The target is a putative bacterial endonuclease.

Target sequence: MKKSNVYLLTNKYNTVIYVGVTTDLVRRIYEHKTGVFRGFSYRYNCTKLVYYEEYSNMDMAIEREKQIKAGNRRRKEYLIRSTNPEWVDLAKEWLFPYV

Starting nanobody, numbered sequentially along the chain: QVQLAESGGGLVQAGGSLRLSCAASGRTLSSYLMGWFRQAPGKERDFVAGINWSTGSTYYADSVKGRFTITRDNYKNTLYLQMDSLKPEDTAVYYCKGVDLSNPGPNQEIVWGQGTLVTVSS

A model of the two together, with the target as the first chain:
């Protein structure tokens, strides 16, 4: 079974939250930080990784992504604060420096 | 807890090659993001190359693309860096780093080796 992740990105000021899903979290975060991925998160400068969960398959991750997207901002903030109350970039030590 | 030990550093002439090894002990690396960093005297530690152990995806600093190759051997639990076409500016202490991706948050395990010196003479 392929492992998959649901993840939350935010901008520098923590004002916009992007929800995504992927089968390769490290590659996907690299793409967000370097501007290769030109969707919503690029438009709003969402490159700070503030939360992620792992699932044993992609179907479960997609369902979780939909659940999180449907929730309001307070619910997303609750998820983030549960493991990352300081809203630090969880990918800070992941090989490449922040830009 | 994983422990990392680098080897393979030494003195080599410009244009030469070296192969660095980073042996891991204590745990398998299946959930790790692994990489090589280097620190020249008076400089900050710079990213060189990385590999996501589970997916095999690789990443390179622009300064080493086409000259360096990162690989892994899952049986030996060992990370490698093949360094070809070496230049004097590649002179540095090379460090192996591991990040355990399975445990997000501020307590995520990050492990460094002790480093191996590479000196490239002109």
């Amino acid at each position: 079974m392929k492992k998959s992740n649901v993840y939350l990105l935010t901008n520098k000021y923590n004002t916009v939250i992007y929800v995504g899903v992927t089968t390769d979290l490290v590659r996907r975060i690299y793409e967000h930080k370097t501007g290769v991925f030109r969707g919503f998160s690029y438009r709003y400068n969402c490159t700070k990784l503030v939360y992620y969960e792992e699932y044993s398959n992609m179907d479960m991750a997609i369902e979780r992504e939909k659940q999180i997207k449907a929730g309001n901002r307070r619910r997303k903030e609750y998820l983030i604060r549960s493991t990352n109350p300081e809203w630090v970039d969880l990918a800070k030590e992941w090989l490449f420096p922040y830009v | 807890q994983v422990q990392l030990a680098e080897s393979g550093g030494g003195l080599v002439q410009a244009g030469g090659s070296l192969r660095l090894s980073c042996a891991a002990s204590g745990r398998t690396l299946s959930s790790y993001l692994m990489g090589w960093f280097r620190q020249a005297p008076g400089k900050e530690r710079d990213f060189v190359a990385g590999i996501n152990w589970s997916t095999g995806s690789t990443y390179y600093a622009d300064s080493v693309k086409g000259r360096f190759t990162i690989t892994r051997d899952n049986y030996k639990n060992t990370l490698y860096l093949q360094m070809d076409s070496l230049k004097p500016e590649d002179t540095a202490v090379y460090y192996c780093k591991g990040v355990d991706l399975s445990n997000p948050g501020p307590n995520q395990e990050i492990v460094w080796g002790q480093g191996t010196l590479v000196t490239v003479s002109s």

All structures and outcomes here are computer predictions, and none has been checked by experiment.

The first mutant, Gly105→Arg in the nanobody's CDR3 loop, is expected to be a weaker binder than the starting design. The glycine only grazes the target's Thr83 and Leu90. Arginine forms a salt bridge with the target's Glu54, but the nanobody docks differently, and the new charge pair apparently does not make up for the move.

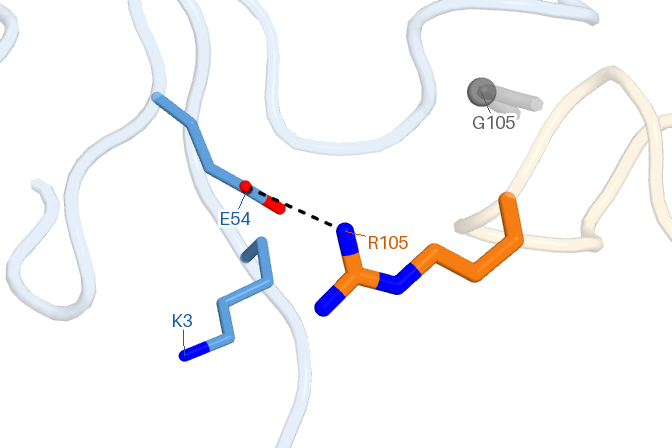
Gly105→Arg near the target's Lys3 and Glu54, with the old binder laid onto the new pose, the old side chain gray, the new one orange and target residues blue. Throughout, dashed lines are the polar contacts of just the one model drawn; the text goes by what most predictions agree on, which may be fewer bonds.

With Tyr59→Gly in CDR2, the prediction is a weaker binder. The tyrosine lies against Val26 and Arg27 on a target helix and hydrogen-bonds to the Arg27 backbone. Glycine has no side chain to do either job and merely brushes the target's Tyr98. The nanobody's Leu33 also trades the target's Leu95 for Phe96.

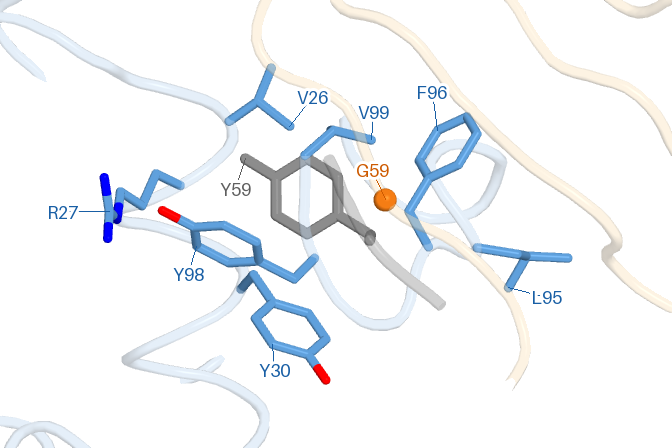
Tyr59→Gly with target residues including Val26, Arg27 and Tyr98.

Met34→Leu, in CDR1, leaves predicted binding about the same. Both hydrophobic side chains sit at the fringe of the target's Leu95, so there is little to gain, and a hydrogen bond from the nanobody's Gln108 to the target's Trp94 disappears at no evident cost. The starting design stays.

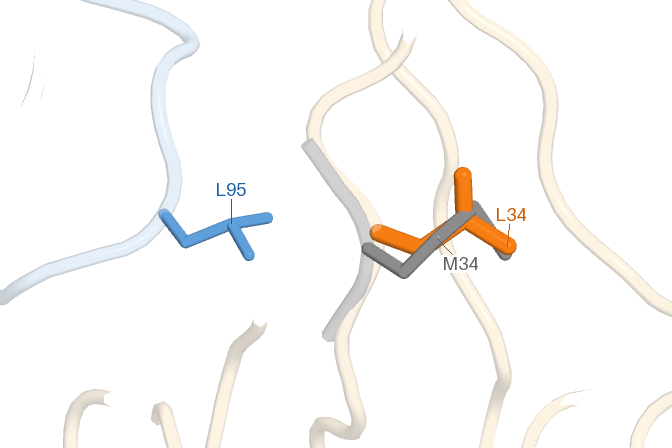
Met34→Leu beside the target's Leu95.

Next door, Leu33→Phe is expected to make a far weaker binder. Leucine nestles among the target's Val26, Trp94 and Leu95, a hydrophobic cluster where helix meets loop. The mutant cannot be placed reliably on the target, perhaps because a rigid aromatic ring is the wrong shape for that space.

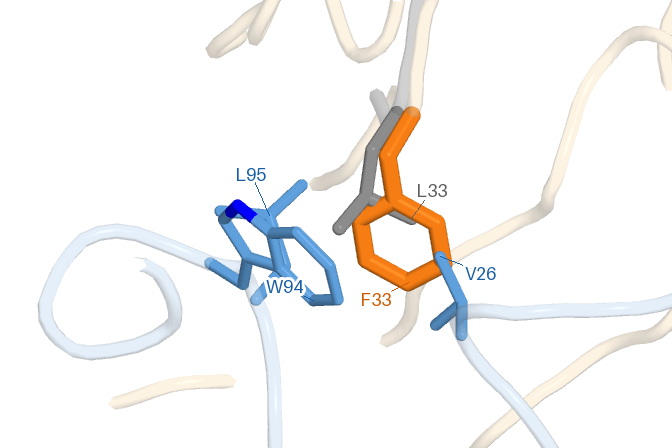
Leu33→Phe with the target's Val26, Trp94 and Leu95.

Pairing Leu33→Pro with Tyr59→Leu also gives a far weaker predicted binder, with no dependable docking position. Proline shortens the reach toward the hydrophobic cluster and constrains the backbone, while leucine lacks the hydroxyl that tyrosine can offer the target's Arg27. Either swap could be responsible.

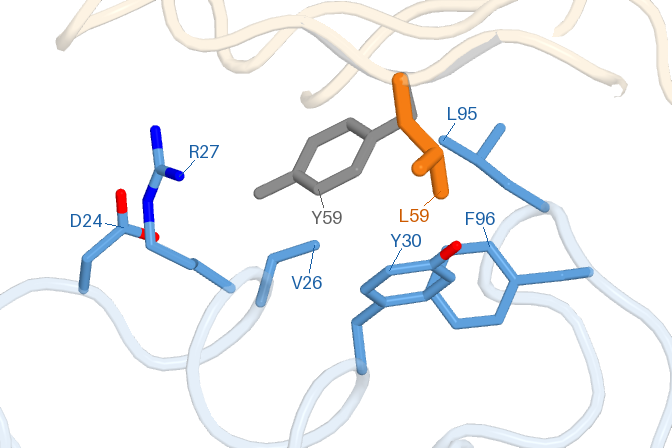
Tyr59→Leu, laid onto the earlier design's pose, near the target's Val26, Arg27 and Tyr30.

Lys97→His, at the base of CDR3, is expected to be a weaker binder. Lysine holds the target's Glu93 through both a salt bridge and a hydrogen bond to its backbone. Histidine, shorter and mostly uncharged, only skims Glu93 and Trp94. New packing by the nanobody's Tyr59 and Val99 does not appear to compensate.

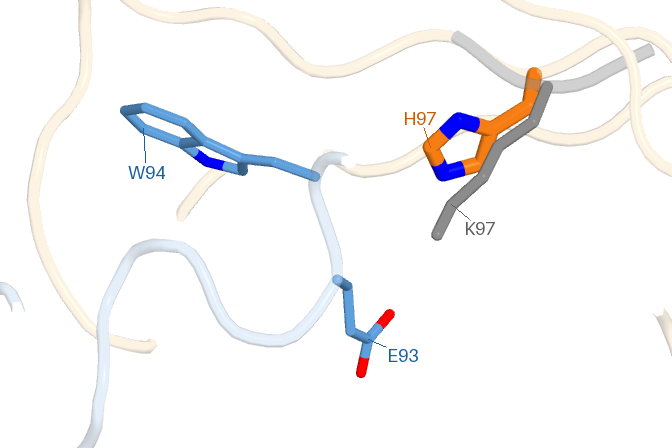
Lys97→His with the target's Glu93 and Trp94.

The CDR3 double mutant Asn103→Arg and Gln108→Ala is expected to be a stronger binder, and it becomes the best design so far. Position 103 goes from no steady contact to a light touch on the target's Tyr52. Alanine gives up glutamine's hydrogen bonds to the target's Tyr52 and Trp94, while the nanobody's Pro106 settles against the target's Asn84. The loop may be better seated, though the contacts do not show which swap helps.

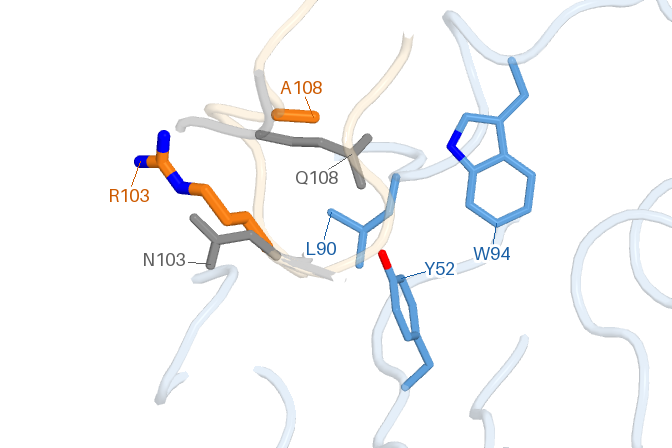
Gln108→Ala and Asn103→Arg near the target's Tyr52, Leu90 and Trp94.

On this new background, Pro104→Met yields a weaker predicted binder. Both residues rest against Tyr52 on a target strand, so the contacts do not explain the drop. Methionine's long, flexible side chain may simply cost more to hold in place.

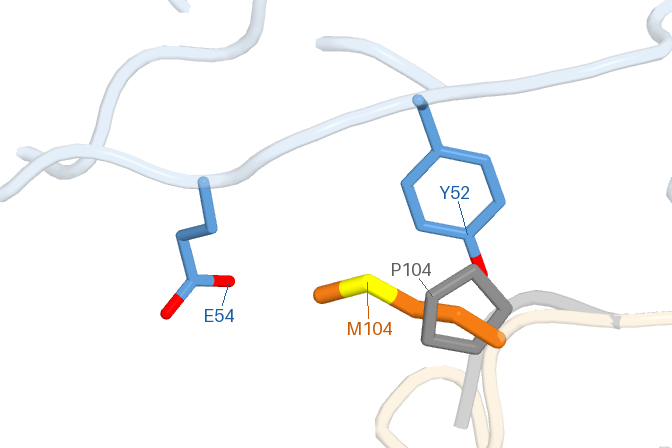
Pro104→Met with the target's Tyr52 and Glu54.

Little change in binding is expected from Arg103→Met. Methionine grazes the target's Tyr52 just as arginine does, which suggests that the positive charge matters little here. The best design so far keeps its arginine.

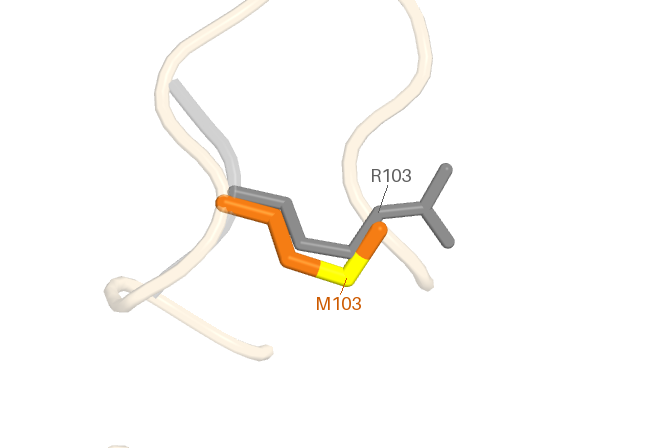
Arg103→Met, with no target residue close enough to be drawn.

Pro104→Val together with Asn107→Ser is expected to be a far weaker binder. The nanobody shifts, and position 104 leaves the target's Tyr52 for glancing contact with Thr23 and Asp24. Neither residue at 107 touches the target steadily. The pair may change the shape of CDR3 enough to pull it off the strand.

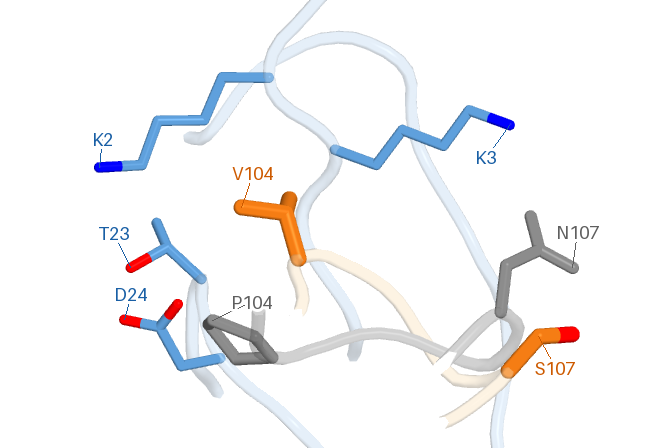
Pro104→Val and Asn107→Ser, with the old binder laid onto the new pose, near the target's Lys2, Lys3, Thr23 and Asp24.

A weaker binder is the prediction for Leu101→Arg in CDR3. Arginine preserves leucine's packing against the target's Val26 and Trp94, but the backbone hydrogen bond to the target's Tyr52 goes, as does contact between the nanobody's Tyr59 and the target's Phe96. A charged group is probably a poor match for this greasy patch.

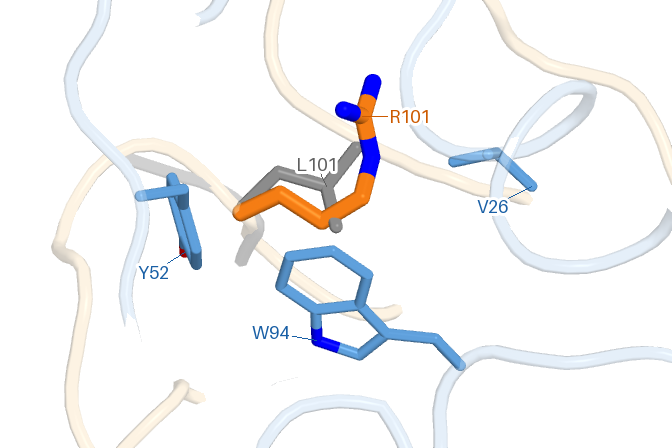
Leu101→Arg with the target's Val26, Tyr52 and Trp94.

The mutant carrying Tyr59→Lys and Val99→Ile is expected to be a far weaker binder and finds no convincing position on the target. Lysine puts a flexible, charged chain where a ring lay against the target's Val26, Phe96 and positively charged Arg27. Isoleucine adds bulk where valine lightly met the target's Glu93 and Trp94. The earlier glycine mutant makes loss of the tyrosine a plausible cause, but the swaps are not separated.

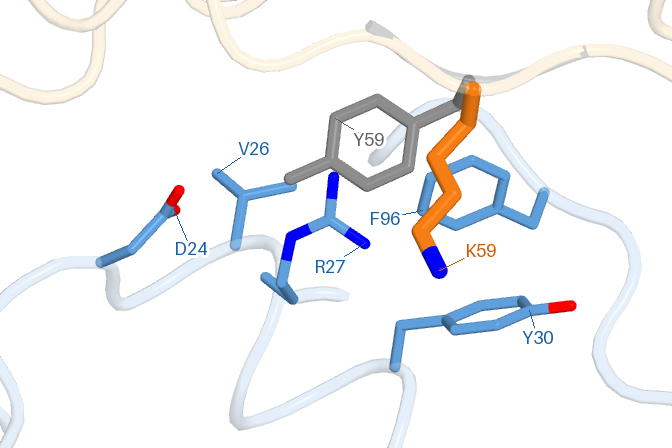
Tyr59→Lys, laid onto the earlier design's pose, near the target's Val26, Arg27 and Phe96.

Pro106→Val with Asn107→Ser gives a stronger predicted binder, and both swaps join the best design so far. Valine exchanges proline's packing against the target's Asn84 for light contact with Tyr52 and Leu90, and serine now brushes the target's Val88 and Leu90. The nanobody's Pro104 gains the target's Glu54, while its Leu101 loses the backbone hydrogen bond to Tyr52. With such faint contacts from the new side chains, the benefit may come from a rearranged loop.

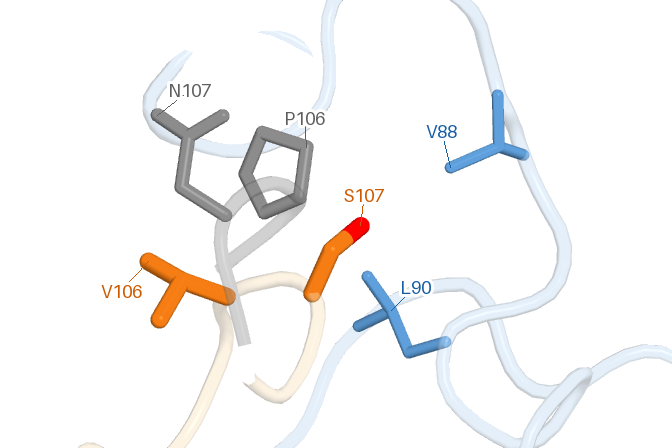
Pro106→Val and Asn107→Ser, with the old binder laid onto the new pose, near the target's Val88 and Leu90.

Pro104→Val, now made alone, is expected to produce a stronger binder and is carried forward. Proline covers the target's Tyr52 and Glu54, and the compact, branched valine adds Glu53. The nanobody's Gly105 gains a backbone hydrogen bond to Tyr52, although its Ser57 loses one to the target's Asp24. This design differs from the earlier, poorly faring Val104 mutant only in having valine instead of proline at 106. Val104 seems able to lie along the strand only when the neighbouring loop allows it.

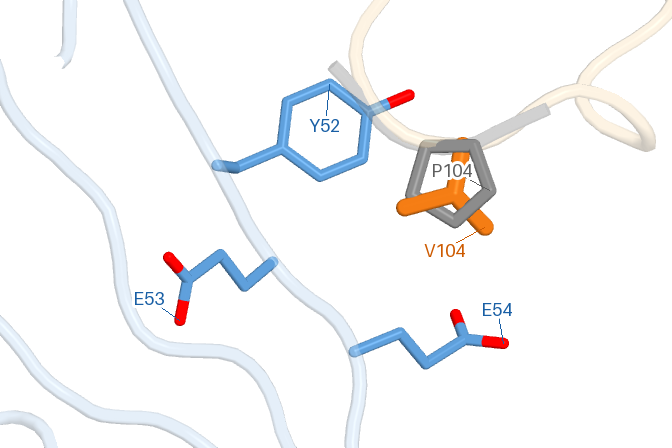
Pro104→Val with the target's Tyr52, Glu53 and Glu54.

For Thr58→Gln in CDR2 plus Ile110→Asn in CDR3, the expectation is a far weaker binder. Glutamine loses threonine's slight contact with the target's Arg27, and polar asparagine keeps only a trace of isoleucine's packing against the target's Glu93. The nanobody's Lys97 loses its salt bridge, and its Tyr59 and Val104 each shed a contact. New hydrogen bonds from CDR2 to the target's Asp24 seem a poor exchange.

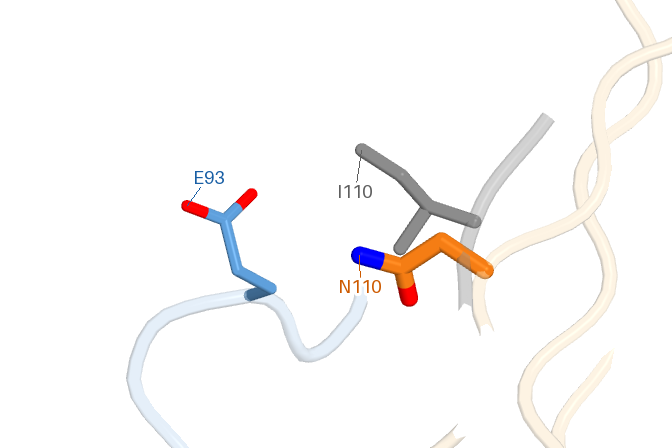
Ile110→Asn beside the target's Glu93.

Combining Asn52→His in the nanobody's CDR2 with Gly105→Phe is also expected to make a far weaker binder. Histidine sits more snugly against the target's Val26 than asparagine does, and phenylalanine reaches the target's Thr83. However, the backbone hydrogen bond from 105 to the target's Tyr52 vanishes, and the nanobody's Val104 comes away from Glu53 and Glu54. As with arginine, a bulky residue at 105 may displace the loop, though the histidine could contribute.

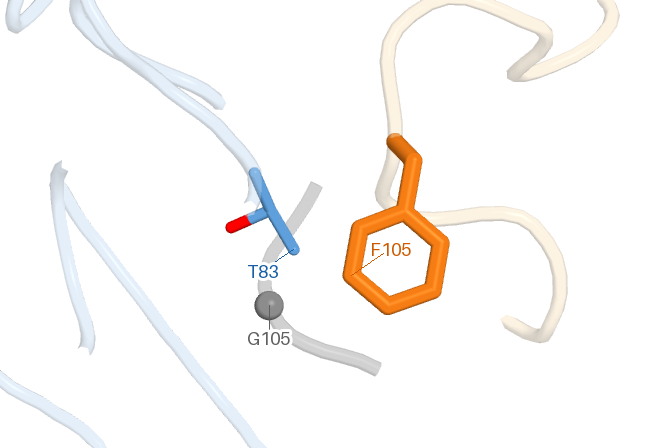
Gly105→Phe, with the old binder laid onto the new pose, beside the target's Thr83.

Gly50→Glu and Tyr59→Leu, both in CDR2, give a far weaker predicted binder whose placement is uncertain. Glutamate introduces bulk and charge where glycine just reaches the target's hydrophobic Leu95. Leucine replaces a tyrosine that by now spans the target's Val26, Arg27, Tyr30 and Phe96. Either change could unsettle this face.

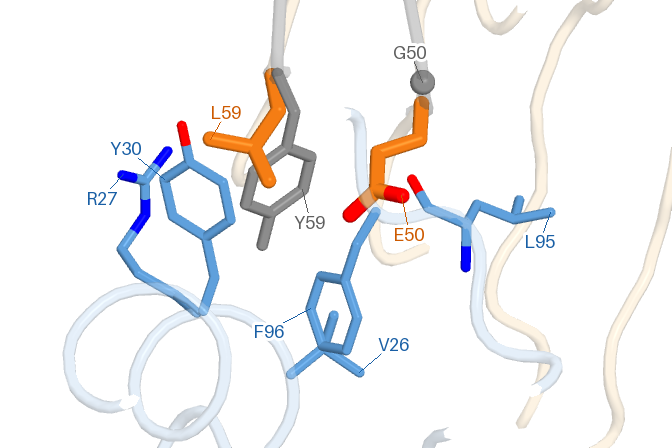
Tyr59→Leu and Gly50→Glu with the target's Val26, Arg27, Tyr30, Leu95 and Phe96.

The CDR3 mutant with Lys97→Arg and Val99→His is expected to be a far weaker binder. Arginine retains the hydrogen bond to the backbone of the target's Glu93, but loses the salt bridge and lysine's contact with Leu95. Histidine only skims Glu93, where valine sits firmly. The nanobody's Val104 and Gly105 also loosen their hold on the target strand, even as CDR2 regains the target's Asp24. The two larger side chains may crowd the base of the loop.

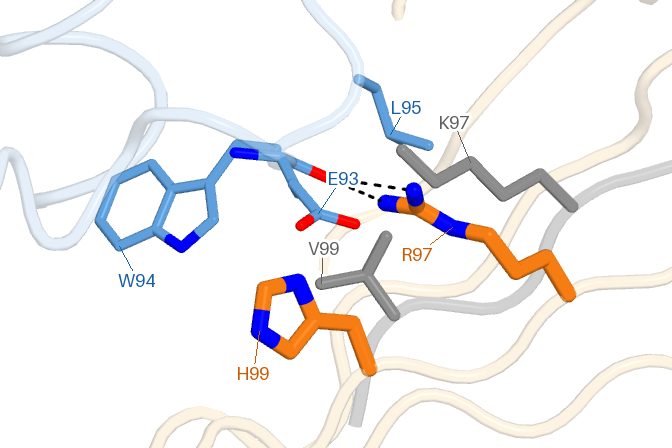
Lys97→Arg and Val99→His with the target's Glu93, Trp94 and Leu95.

The best design overall carries Asn103→Arg, Pro104→Val, Pro106→Val, Asn107→Ser and Gln108→Ala, all in CDR3. It is expected to be a far stronger binder than the start, and its interface is modelled with confidence.

Final sequence: QVQLAESGGGLVQAGGSLRLSCAASGRTLSSYLMGWFRQAPGKERDFVAGINWSTGSTYYADSVKGRFTITRDNYKNTLYLQMDSLKPEDTAVYYCKGVDLSRVGVSAEIVWGQGTLVTVSS

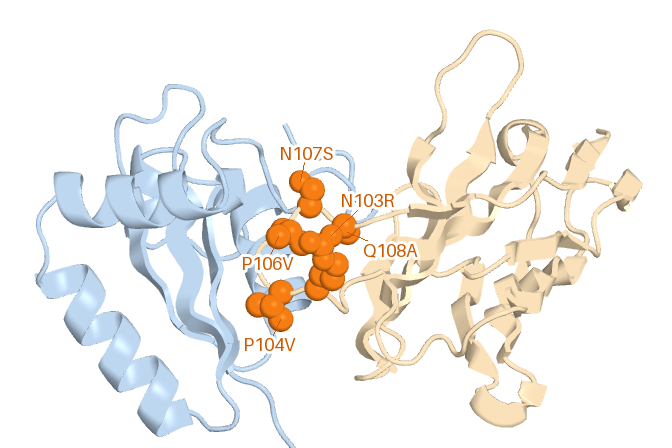
The final complex, with the target pale blue, the binder pale orange and side chains that differ from the start as orange spheres.

The predictions favor a nanobody that covers the target's Val26, Trp94 and Leu95 with hydrophobic side chains: leucines at 33 and 101, supported by the framework's Phe37 and Phe47. They favor tyrosine at 59, which combines a broad ring against the target helix with a hydrogen bond to the Arg27 backbone. The target's Glu93 is best served by lysine at 97, with nonpolar Val99 and Ile110 alongside. Along the target strand from Tyr52 to Glu54, the preference is for a compact valine at 104 and glycine at 105, provided valine rather than proline sits at 106. Positions 34 and 103 tolerate the swaps tried.

The same predictions argue against reshaping Leu33, replacing Tyr59 or Lys97, putting a positive charge at 101, or adding bulk at 105. Extra hydrogen bonds to the target's Asp24 do not appear worth loosening the hold on Glu93 or the strand.